The target is an Apea-like HEPN domain-containing protein from Pseudomonas, possibly a single domain of it. The binder is an antibody Fv.

Target sequence: MQDLIGMERFAPGLTALSKEEMTAIHVFTILWTLFEAQALGTNAAPSKIVALAKRWGSDGHLDSYWHMPVFDYFKARYVGNGQPTHLFENLFFHDEKSRTHTLATLCGNGDDLAECLSASLLIVYRFRNNFFHGTKWAYDLKEQRDNFEHASQLLEGALDVVRKIKSM

Starting design: VH: EVQLQQSGAELVKPGASVKLSCKASGYFSISSPAHWVKQRPGQGLEWIGLIFILTGYTYYNEKFKTRATLTVDKSSSTAYMQLSSLTSEDSAVYYCARKSRELPTNVMDVWGTGTTVTVSS VL: QIVLTQSPALMAASPGEKVTITCSVSSSISIFNLHWYQQKSETSPKPWIYGASDLISGVPIRFSGSGSGTSYSLTISSLEAEDAATYYCQQTLQPPVTFGGGTKLEIK

Predicted structure:
Amino acid sequence: MQDLIGMERFAPGLTALSKEEMTAIHVFTILWTLFEAQALGTNAAPSKIVALAKRWGSDGHLDSYWHMPVFDYFKARYVGNGQPTHLFENLFFHDEKSRTHTLATLCGNGDDLAECLSASLLIVYRFRNNFFHGTKWAYDLKEQRDNFEHASQLLEGALDVVRKIKSM
Amino acid sequence: EVQLQQSGAELVKPGASVKLSCKASGYFSISSPAHWVKQRPGQGLEWIGLIFILTGYTYYNEKFKTRATLTVDKSSSTAYMQLSSLTSEDSAVYYCARKSRELPTNVMDVWGTGTTVTVSS
Amino acid sequence: QIVLTQSPALMAASPGEKVTITCSVSSSISIFNLHWYQQKSETSPKPWIYGASDLISGVPIRFSGSGSGTSYSLTISSLEAEDAATYYCQQTLQPPVTFGGGTKLEIK
Repeated sequence: MQDLIGMERFAPGLTALSKEEMTAIHVFTILWTLFEAQALGTNAAPSKIVALAKRWGSDGHLDSYWHMPVFDYFKARYVGNGQPTHLFENLFFHDEKSRTHTLATLCGNGDDLAECLSASLLIVYRFRNNFFHGTKWAYDLKEQRDNFEHASQLLEGALDVVRKIKSM
Repeated sequence: EVQLQQSGAELVKPGASVKLSCKASGYFSISSPAHWVKQRPGQGLEWIGLIFILTGYTYYNEKFKTRATLTVDKSSSTAYMQLSSLTSEDSAVYYCARKSRELPTNVMDVWGTGTTVTVSS
Repeated sequence: QIVLTQSPALMAASPGEKVTITCSVSSSISIFNLHWYQQKSETSPKPWIYGASDLISGVPIRFSGSGSGTSYSLTISSLEAEDAATYYCQQTLQPPVTFGGGTKLEIK
């Protein structure tokens, strides 16, 4: 797109991204913004994400087939032989509680839907922070399509839970 | 308006494979997987599996896992089911179904008209 | 997997009668994961009731759904001839997604 050519000077490598990669970034950005506004009171925090998932679990709003595929994707990517992978360390968790919770849940059996949801959303929150506040812009966005697509699938599912609750 | 268009009837021999298609027209949400459901004549509904169009992620009913393969073509919004090693037990109508974005629950509110597969020698 | 058992499998009732169809679930699920479908001969299933009790748009108000946990029902307050169909319950809590065996409702 012509606008991307001009933006290259702010984000080297932007014009090398495929149409599919750019679409994944745009969809993720919109869905995260909607999720933060509608589910997290316009200001995301790790404690809000954990509390949200716990509340939805205890109120019976969770099922396993929209967020467990995403959890399984993250587990395969971020844990190997019970240990964090290099990719997990590149999430750069700043909050040790969030890091410990996420890693423990990824290493577990996946039998607690609320914990699996909160771990997955905390990873997606790292995607948002690394992207929006980025220490590794543009050239780290290349080949991140799968991450953004899985994050978007998770966020849209979560927004549907918000809609379900509002219609009650 | 959203619709699911399924491929036409198939007449196949035992032991063969068949590949069925389900094309979405109109917009479906990215979190809405395509489901595949089998119904034998005079019988109930049996879930085969699902596939997420965006990510290609699949879940299978264990009964079908060794013979069914679900795939997607993202550019055409088309889901496919390939069923191999066909027997007379596979003679059925095969539906695809999805959640539209009109409802917030996982109800399958959009169904294709079904594809009839007949396995005979 | 979660097994859904419908009762009765077959029933007949006269126009104007109250009809109740039950769906028993092998483990507790939330109401948001229980749905009902109507299927007439030679056609695809139609969504009918979602989230245990919410009517799909266009479904007559004589239909209602209720239940929680492991026990759910579909009720027709005053049966009409057009209600002859097979009704299926469904759970969407977890894969494998499962359906009840169906209840075939005939008009006498």

The site combines a partly helical, partly looped stretch from Asp59 to Asp72 with a helical face from Arg145 to Lys164. Binder residues are marked HC (heavy chain) or LC (light chain), and unmarked residues belong to the target. Numbering is sequential along each chain. All structures and binding outcomes are computed, not measured.

## Round 1: HC 31 and 57

HC Ser31Lys is paired with HC Tyr57Trp. The serine hydrogen-bonds to Glu156 through backbone and side chain, while the tyrosine lies against Pro69 and bonds to Asp72. The predicted effect is strongly unfavorable for binding.

The variant cannot be placed reliably. Lysine may crowd a spot suited to serine despite its complementary charge, but the tryptophan could also be responsible.

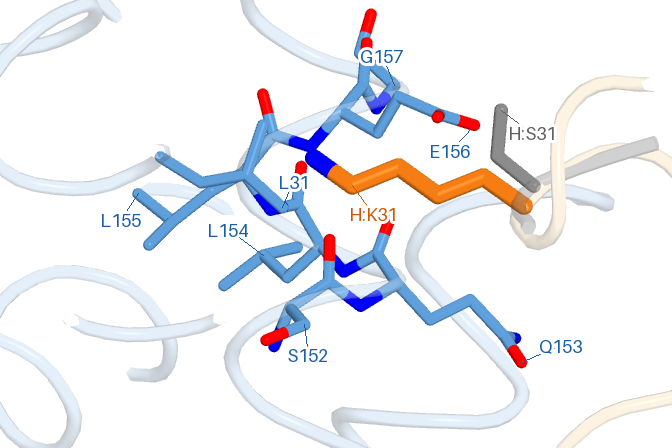
HC Ser31Lys laid onto the earlier pose near Gln153 and Glu156, with the old side chain gray, the new one orange and target residues blue. Throughout, dashed lines are the polar contacts of just the one model drawn; the discussion ignores those that don't recur across predictions.

## Round 2: LC 32

LC Phe32Tyr adds a hydroxyl to a ring resting against Gly60, His61, Lys164 and Met168. The modelled grip neither tightens nor loosens, so the incumbent stays.

Tyrosine keeps these contacts except Gly60, suggesting that the shared ring does the work.

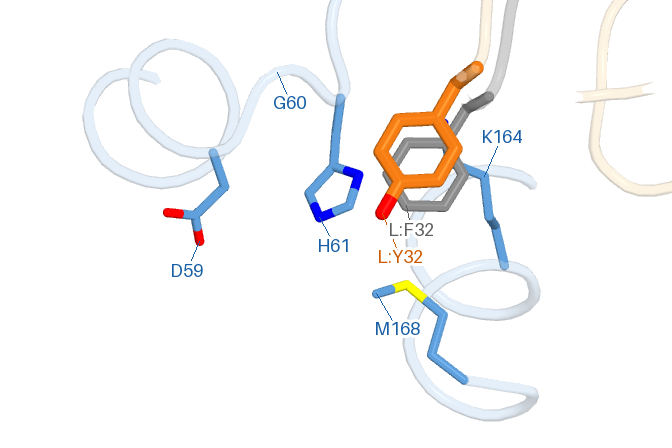
LC Phe32Tyr beside Gly60, His61, Lys164 and Met168.

## Round 3: HC 31 and LC 33

HC Ser31Glu replaces the serine bonded to Glu156, and LC Asn33His replaces an asparagine that grazes Gly60, Leu62 and Asp63. The computed outcome for target engagement is a large loss.

No reliable pose emerges. Repulsion between the new glutamate and Glu156 is plausible, as is crowding, though this round cannot separate the substitutions.

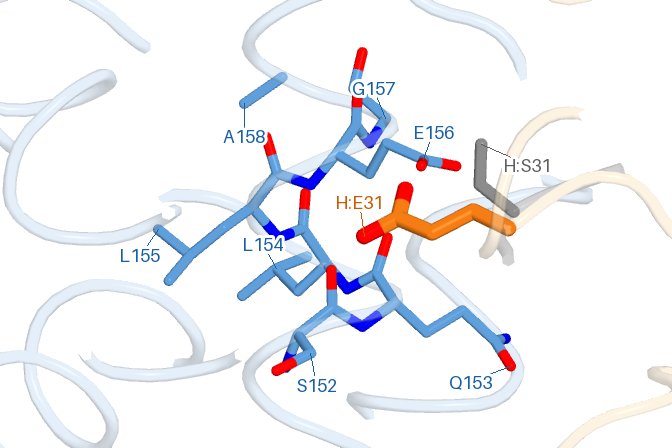
HC Ser31Glu laid onto the earlier pose near Gln153, Glu156 and Gly157.

## Round 4: HC 109 and LC 97

HC Asp109Ser and LC Val97Leu alter residues with no persistent target contact. Predicted binding improves over the incumbent, and both are carried forward.

The longer leucine reaches Tyr65, whose ring offers a nonpolar surface. HC Ser109 remains out of contact, while HC Thr55 gains packing against Gln153 and HC Lys99 no longer sits near the like-charged Arg163. Added packing and reduced repulsion may both contribute.

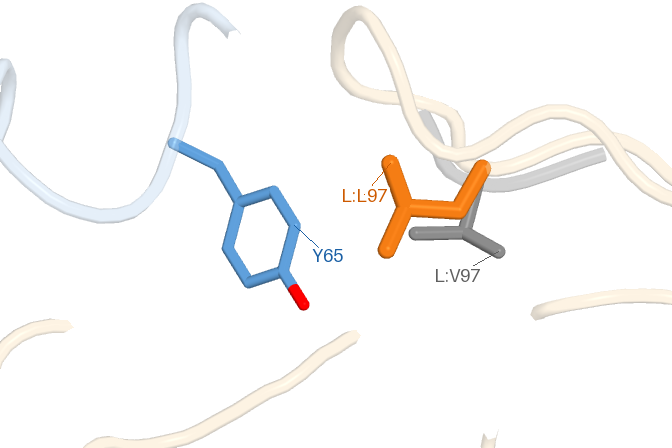
LC Val97Leu beside Tyr65.

## Round 5: HC 104 and LC 32

HC Pro104Tyr changes a proline lying against Arg163 and Lys164, and LC Phe32Val removes the ring spanning Gly60, His61, Lys164 and Met168. In predicted binding, the advantage goes to the incumbent.

Tyrosine trades Arg163 for packing and a hydrogen bond with Ser167. Valine reaches only Lys164, and LC Ser30 loses its packing against Gly60. The new bond probably cannot repay the lost surface.

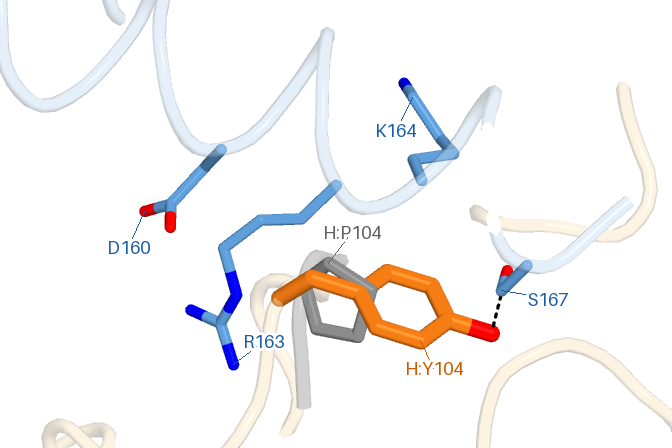
HC Pro104Tyr near Arg163, Lys164 and Ser167.

## Round 6: HC 58

The substitution is HC Thr58Val, at a position with no lasting target contact. The binder's expected hold is neither tighter nor looser, and threonine stays.

The similarly sized valine also makes no steady contact, which likely explains the tolerance.

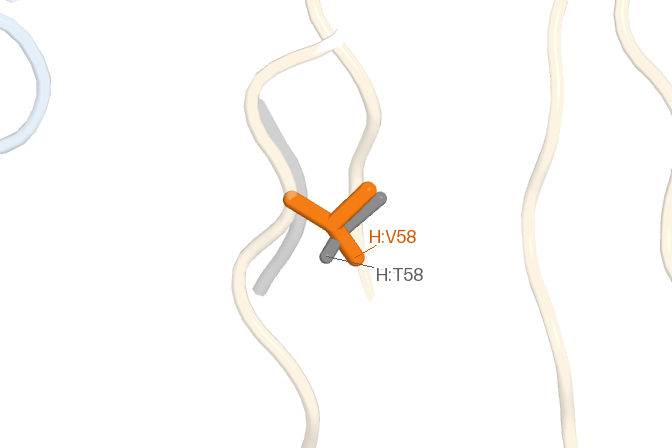
HC Thr58Val, with no target residue close enough to draw.

## Round 7: HC 52 and 101

HC Phe52His comes with HC Arg101Tyr. The phenylalanine sits against Tyr65, Pro69 and Gln153, and the arginine's backbone bonds to Arg163. The computed effect is strongly unfavorable for binding.

Histidine hydrogen-bonds to Gln153 but gives up the packing, and tyrosine makes no stable contact. Packing of HC Thr55 against Gln153 and LC Phe32 against Gly60 also disappears. A smaller, polar ring probably bridges the two halves of the site poorly, though losing the Arg163 bond may matter too.

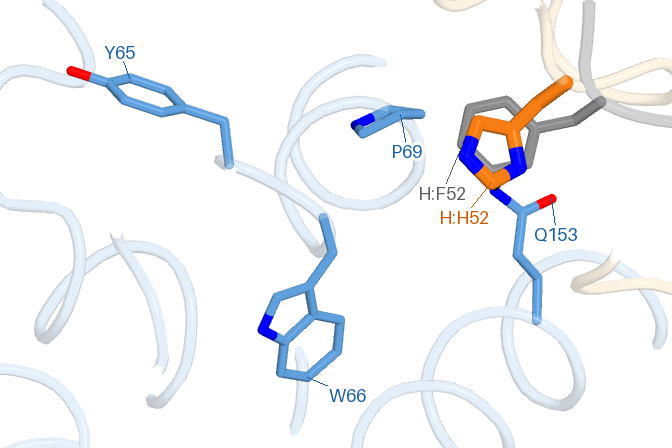
HC Phe52His among Tyr65, Trp66, Pro69 and Gln153.

## Round 8: HC 59 and 103

HC Tyr59Leu removes a ring contacting Tyr65 and Pro69, and HC Leu103Glu changes a residue that only brushes Arg163. The predicted grip neither tightens nor loosens, and neither substitution is kept.

The new leucine just grazes Tyr65, and the glutamate forms no salt bridge with Arg163. LC Phe32 loses Gly60, but HC His35 gains packing against Tyr65, perhaps in compensation.

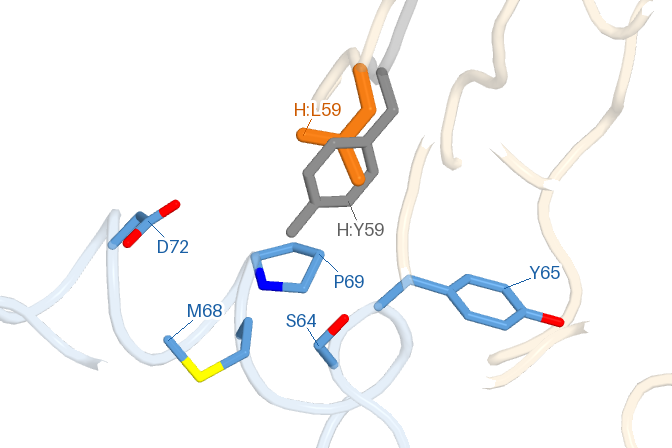
HC Tyr59Leu near Tyr65, Met68 and Pro69.

## Round 9: HC 99 and LC 32

HC Lys99Arg alters the salt-bridge partner of Asp160, while LC Phe32Leu replaces the ring against Gly60, His61, Lys164 and Met168. Modelled binding deteriorates versus the incumbent.

Arginine keeps the salt bridge but brings positive charge close to Arg163. Leucine only skims His61 and Met168. Repulsion, lost aromatic packing or both could account for the decline.

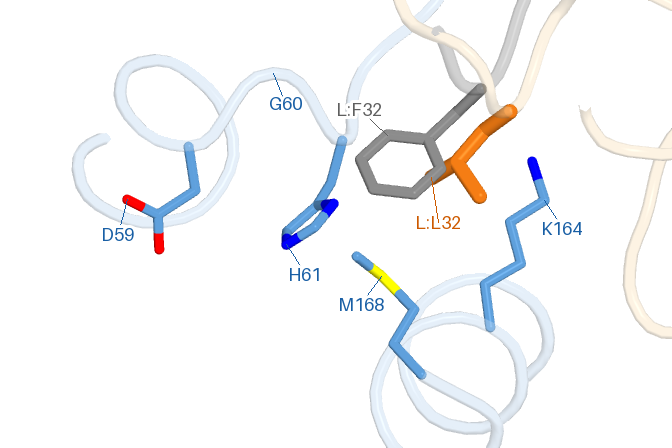
LC Phe32Leu beside Gly60, His61, Lys164 and Met168.

## Round 10: HC 101 and LC 33

HC Arg101Ala is combined with LC Asn33His. The arginine bonds to Arg163 through its backbone, and the asparagine lightly touches Gly60, Leu62 and Asp63. The predicted outcome for engagement is an improvement, and both join the incumbent.

Histidine hydrogen-bonds to the backbones of Gly60 and Leu62 and rests against Asp63. Alanine preserves the backbone bond while shedding a positive charge, and HC Thr105 gains contact with Lys164. Either substitution could help. The histidine's presence here also points to HC Ser31Glu as the likely problem in round 3.

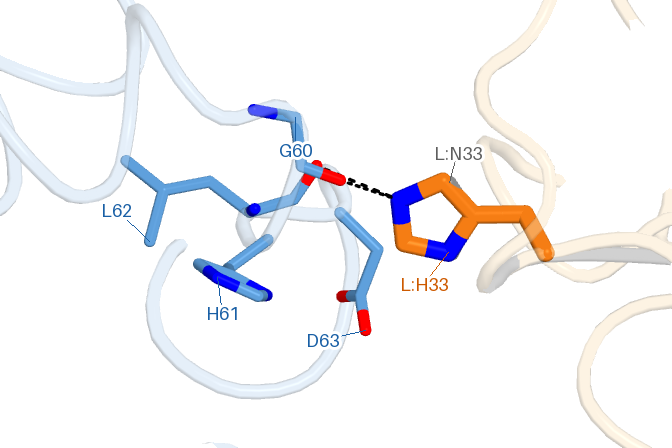
LC Asn33His beside Gly60, His61, Leu62 and Asp63.

## Round 11: HC 106 and LC 32

HC Asn106Met replaces a residue that bonds to Asp63 and touches Tyr65. LC Phe32Ser removes the ring contacting Gly60, His61, Lys164 and Met168. The incumbent has the advantage in computed binding.

Methionine lies against Tyr65 and Trp66 but forfeits the Asp63 bond. Serine touches Lys164 and bonds to the Gly60 backbone, while LC His33 loses its own bond there. The missing ring and the disturbed polar contacts are both plausible causes.

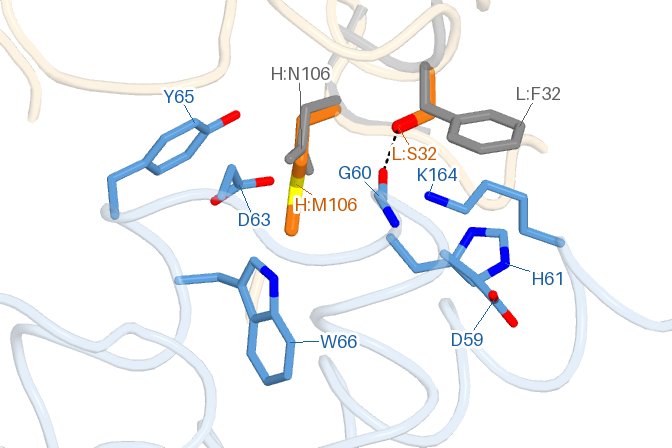
LC Phe32Ser and HC Asn106Met with Gly60, Asp63, Tyr65, Trp66 and Lys164.

## Round 12: HC 101 and LC 93

The substitutions are HC Ala101Leu and LC Leu93Pro. The alanine's backbone bonds to Arg163, while LC Leu93 touches Asp63 and bonds to Ser64 through its backbone. The expected hold is looser, and the incumbent stays.

HC Leu101 retains the Arg163 bond. Proline loses the Asp63 contact and part of the bonding to Ser64. Its lack of an amide hydrogen is a likely cause, although its effect is not isolated.

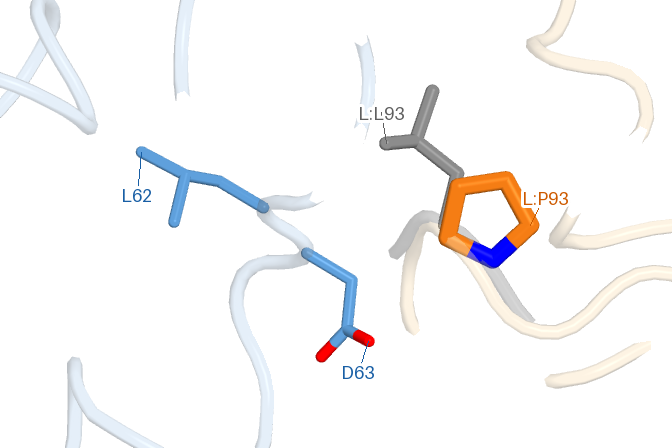
LC Leu93Pro near Leu62 and Asp63.

## Round 13: HC 55

HC Thr55Ile replaces a threonine that touches His150 and hydrogen-bonds to Gln153. The predicted effect is favorable for binding, and the substitution is kept.

Isoleucine packs against both residues. New hydrogen bonds link the HC Ser31 backbone to Gln153 and HC Asn106 to Tyr65, while HC Thr105 and LC Leu93 lose their packing against Lys164 and Asp63, respectively. Nonpolar bulk appears to suit this position better than a hydroxyl.

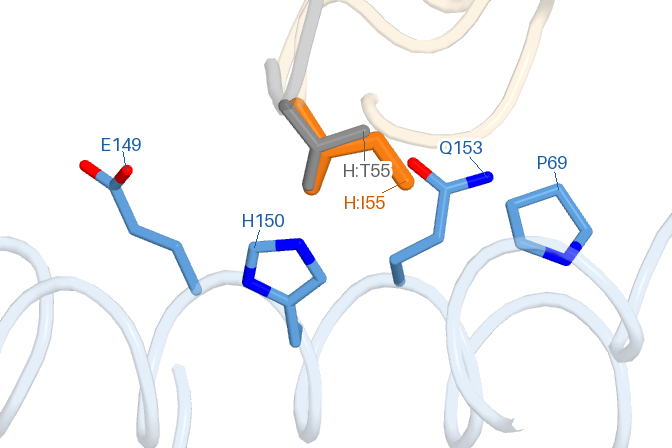
HC Thr55Ile near Pro69, Glu149, His150 and Gln153.

## Round 14: HC 31 and LC 30

HC Ser31Asp changes the serine bonded to Gln153 and Glu156, and LC Ser30Pro changes the serine bonded to the Gly60 backbone. The modelled grip loosens sharply, so neither is kept.

The variant has no dependable pose to inspect. Aspartate may repel Glu156, and proline lacks the hydroxyl that engages Gly60.

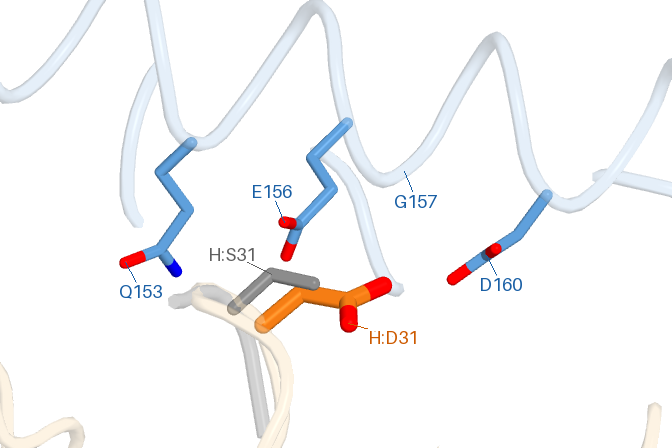
HC Ser31Asp near Gln153, Glu156, Gly157 and Asp160.

## What the predictions favor

The best design is the round 13 variant, predicted to bind far better than the start. It carries HC Thr55Ile, HC Arg101Ala, HC Asp109Ser, LC Asn33His and LC Val97Leu.

Final design: VH: EVQLQQSGAELVKPGASVKLSCKASGYFSISSPAHWVKQRPGQGLEWIGLIFILIGYTYYNEKFKTRATLTVDKSSSTAYMQLSSLTSEDSAVYYCARKSAELPTNVMSVWGTGTTVTVSS VL: QIVLTQSPALMAASPGEKVTITCSVSSSISIFHLHWYQQKSETSPKPWIYGASDLISGVPIRFSGSGSGTSYSLTISSLEAEDAATYYCQQTLQPPLTFGGGTKLEIK

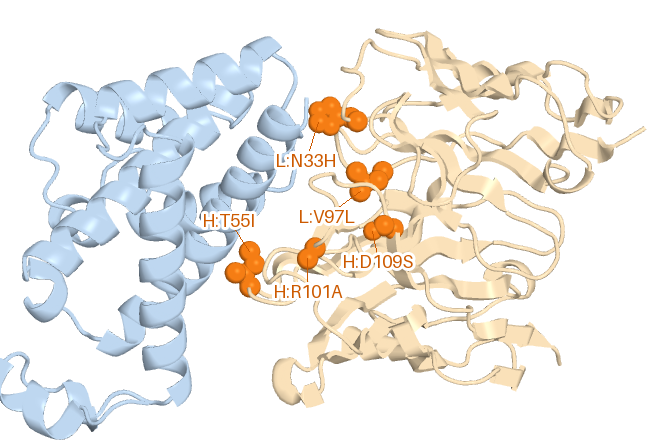
The final complex, with the target pale blue, the binder pale orange and side chains that differ from the start as orange spheres.

Along the helical face, the predictions favor hydrogen bonds from HC 29 to 31 onto Glu156, with a small serine at HC 31. They also favor nonpolar isoleucine at HC 55 and lysine at HC 99 opposite Asp160. Arg163 is held by the backbone of HC 101 and 102 and by HC Pro104, so alanine suffices at HC 101.

Across the rest of the site, they favor hydrophobic packing around Tyr65 from HC Phe52 and LC Leu97, and an aromatic ring at LC 32. The loop from Gly60 to Ser64 takes hydrogen bonds from LC Ser30, LC His33, HC Asn106 and the LC Leu93 backbone.

They disfavor charged residues at HC 31, nonaromatic residues at LC 32, histidine at HC 52, added positive charge near Arg163, and proline at LC 30 or 93. Each of these cautions rests on paired substitutions, so it remains an inference.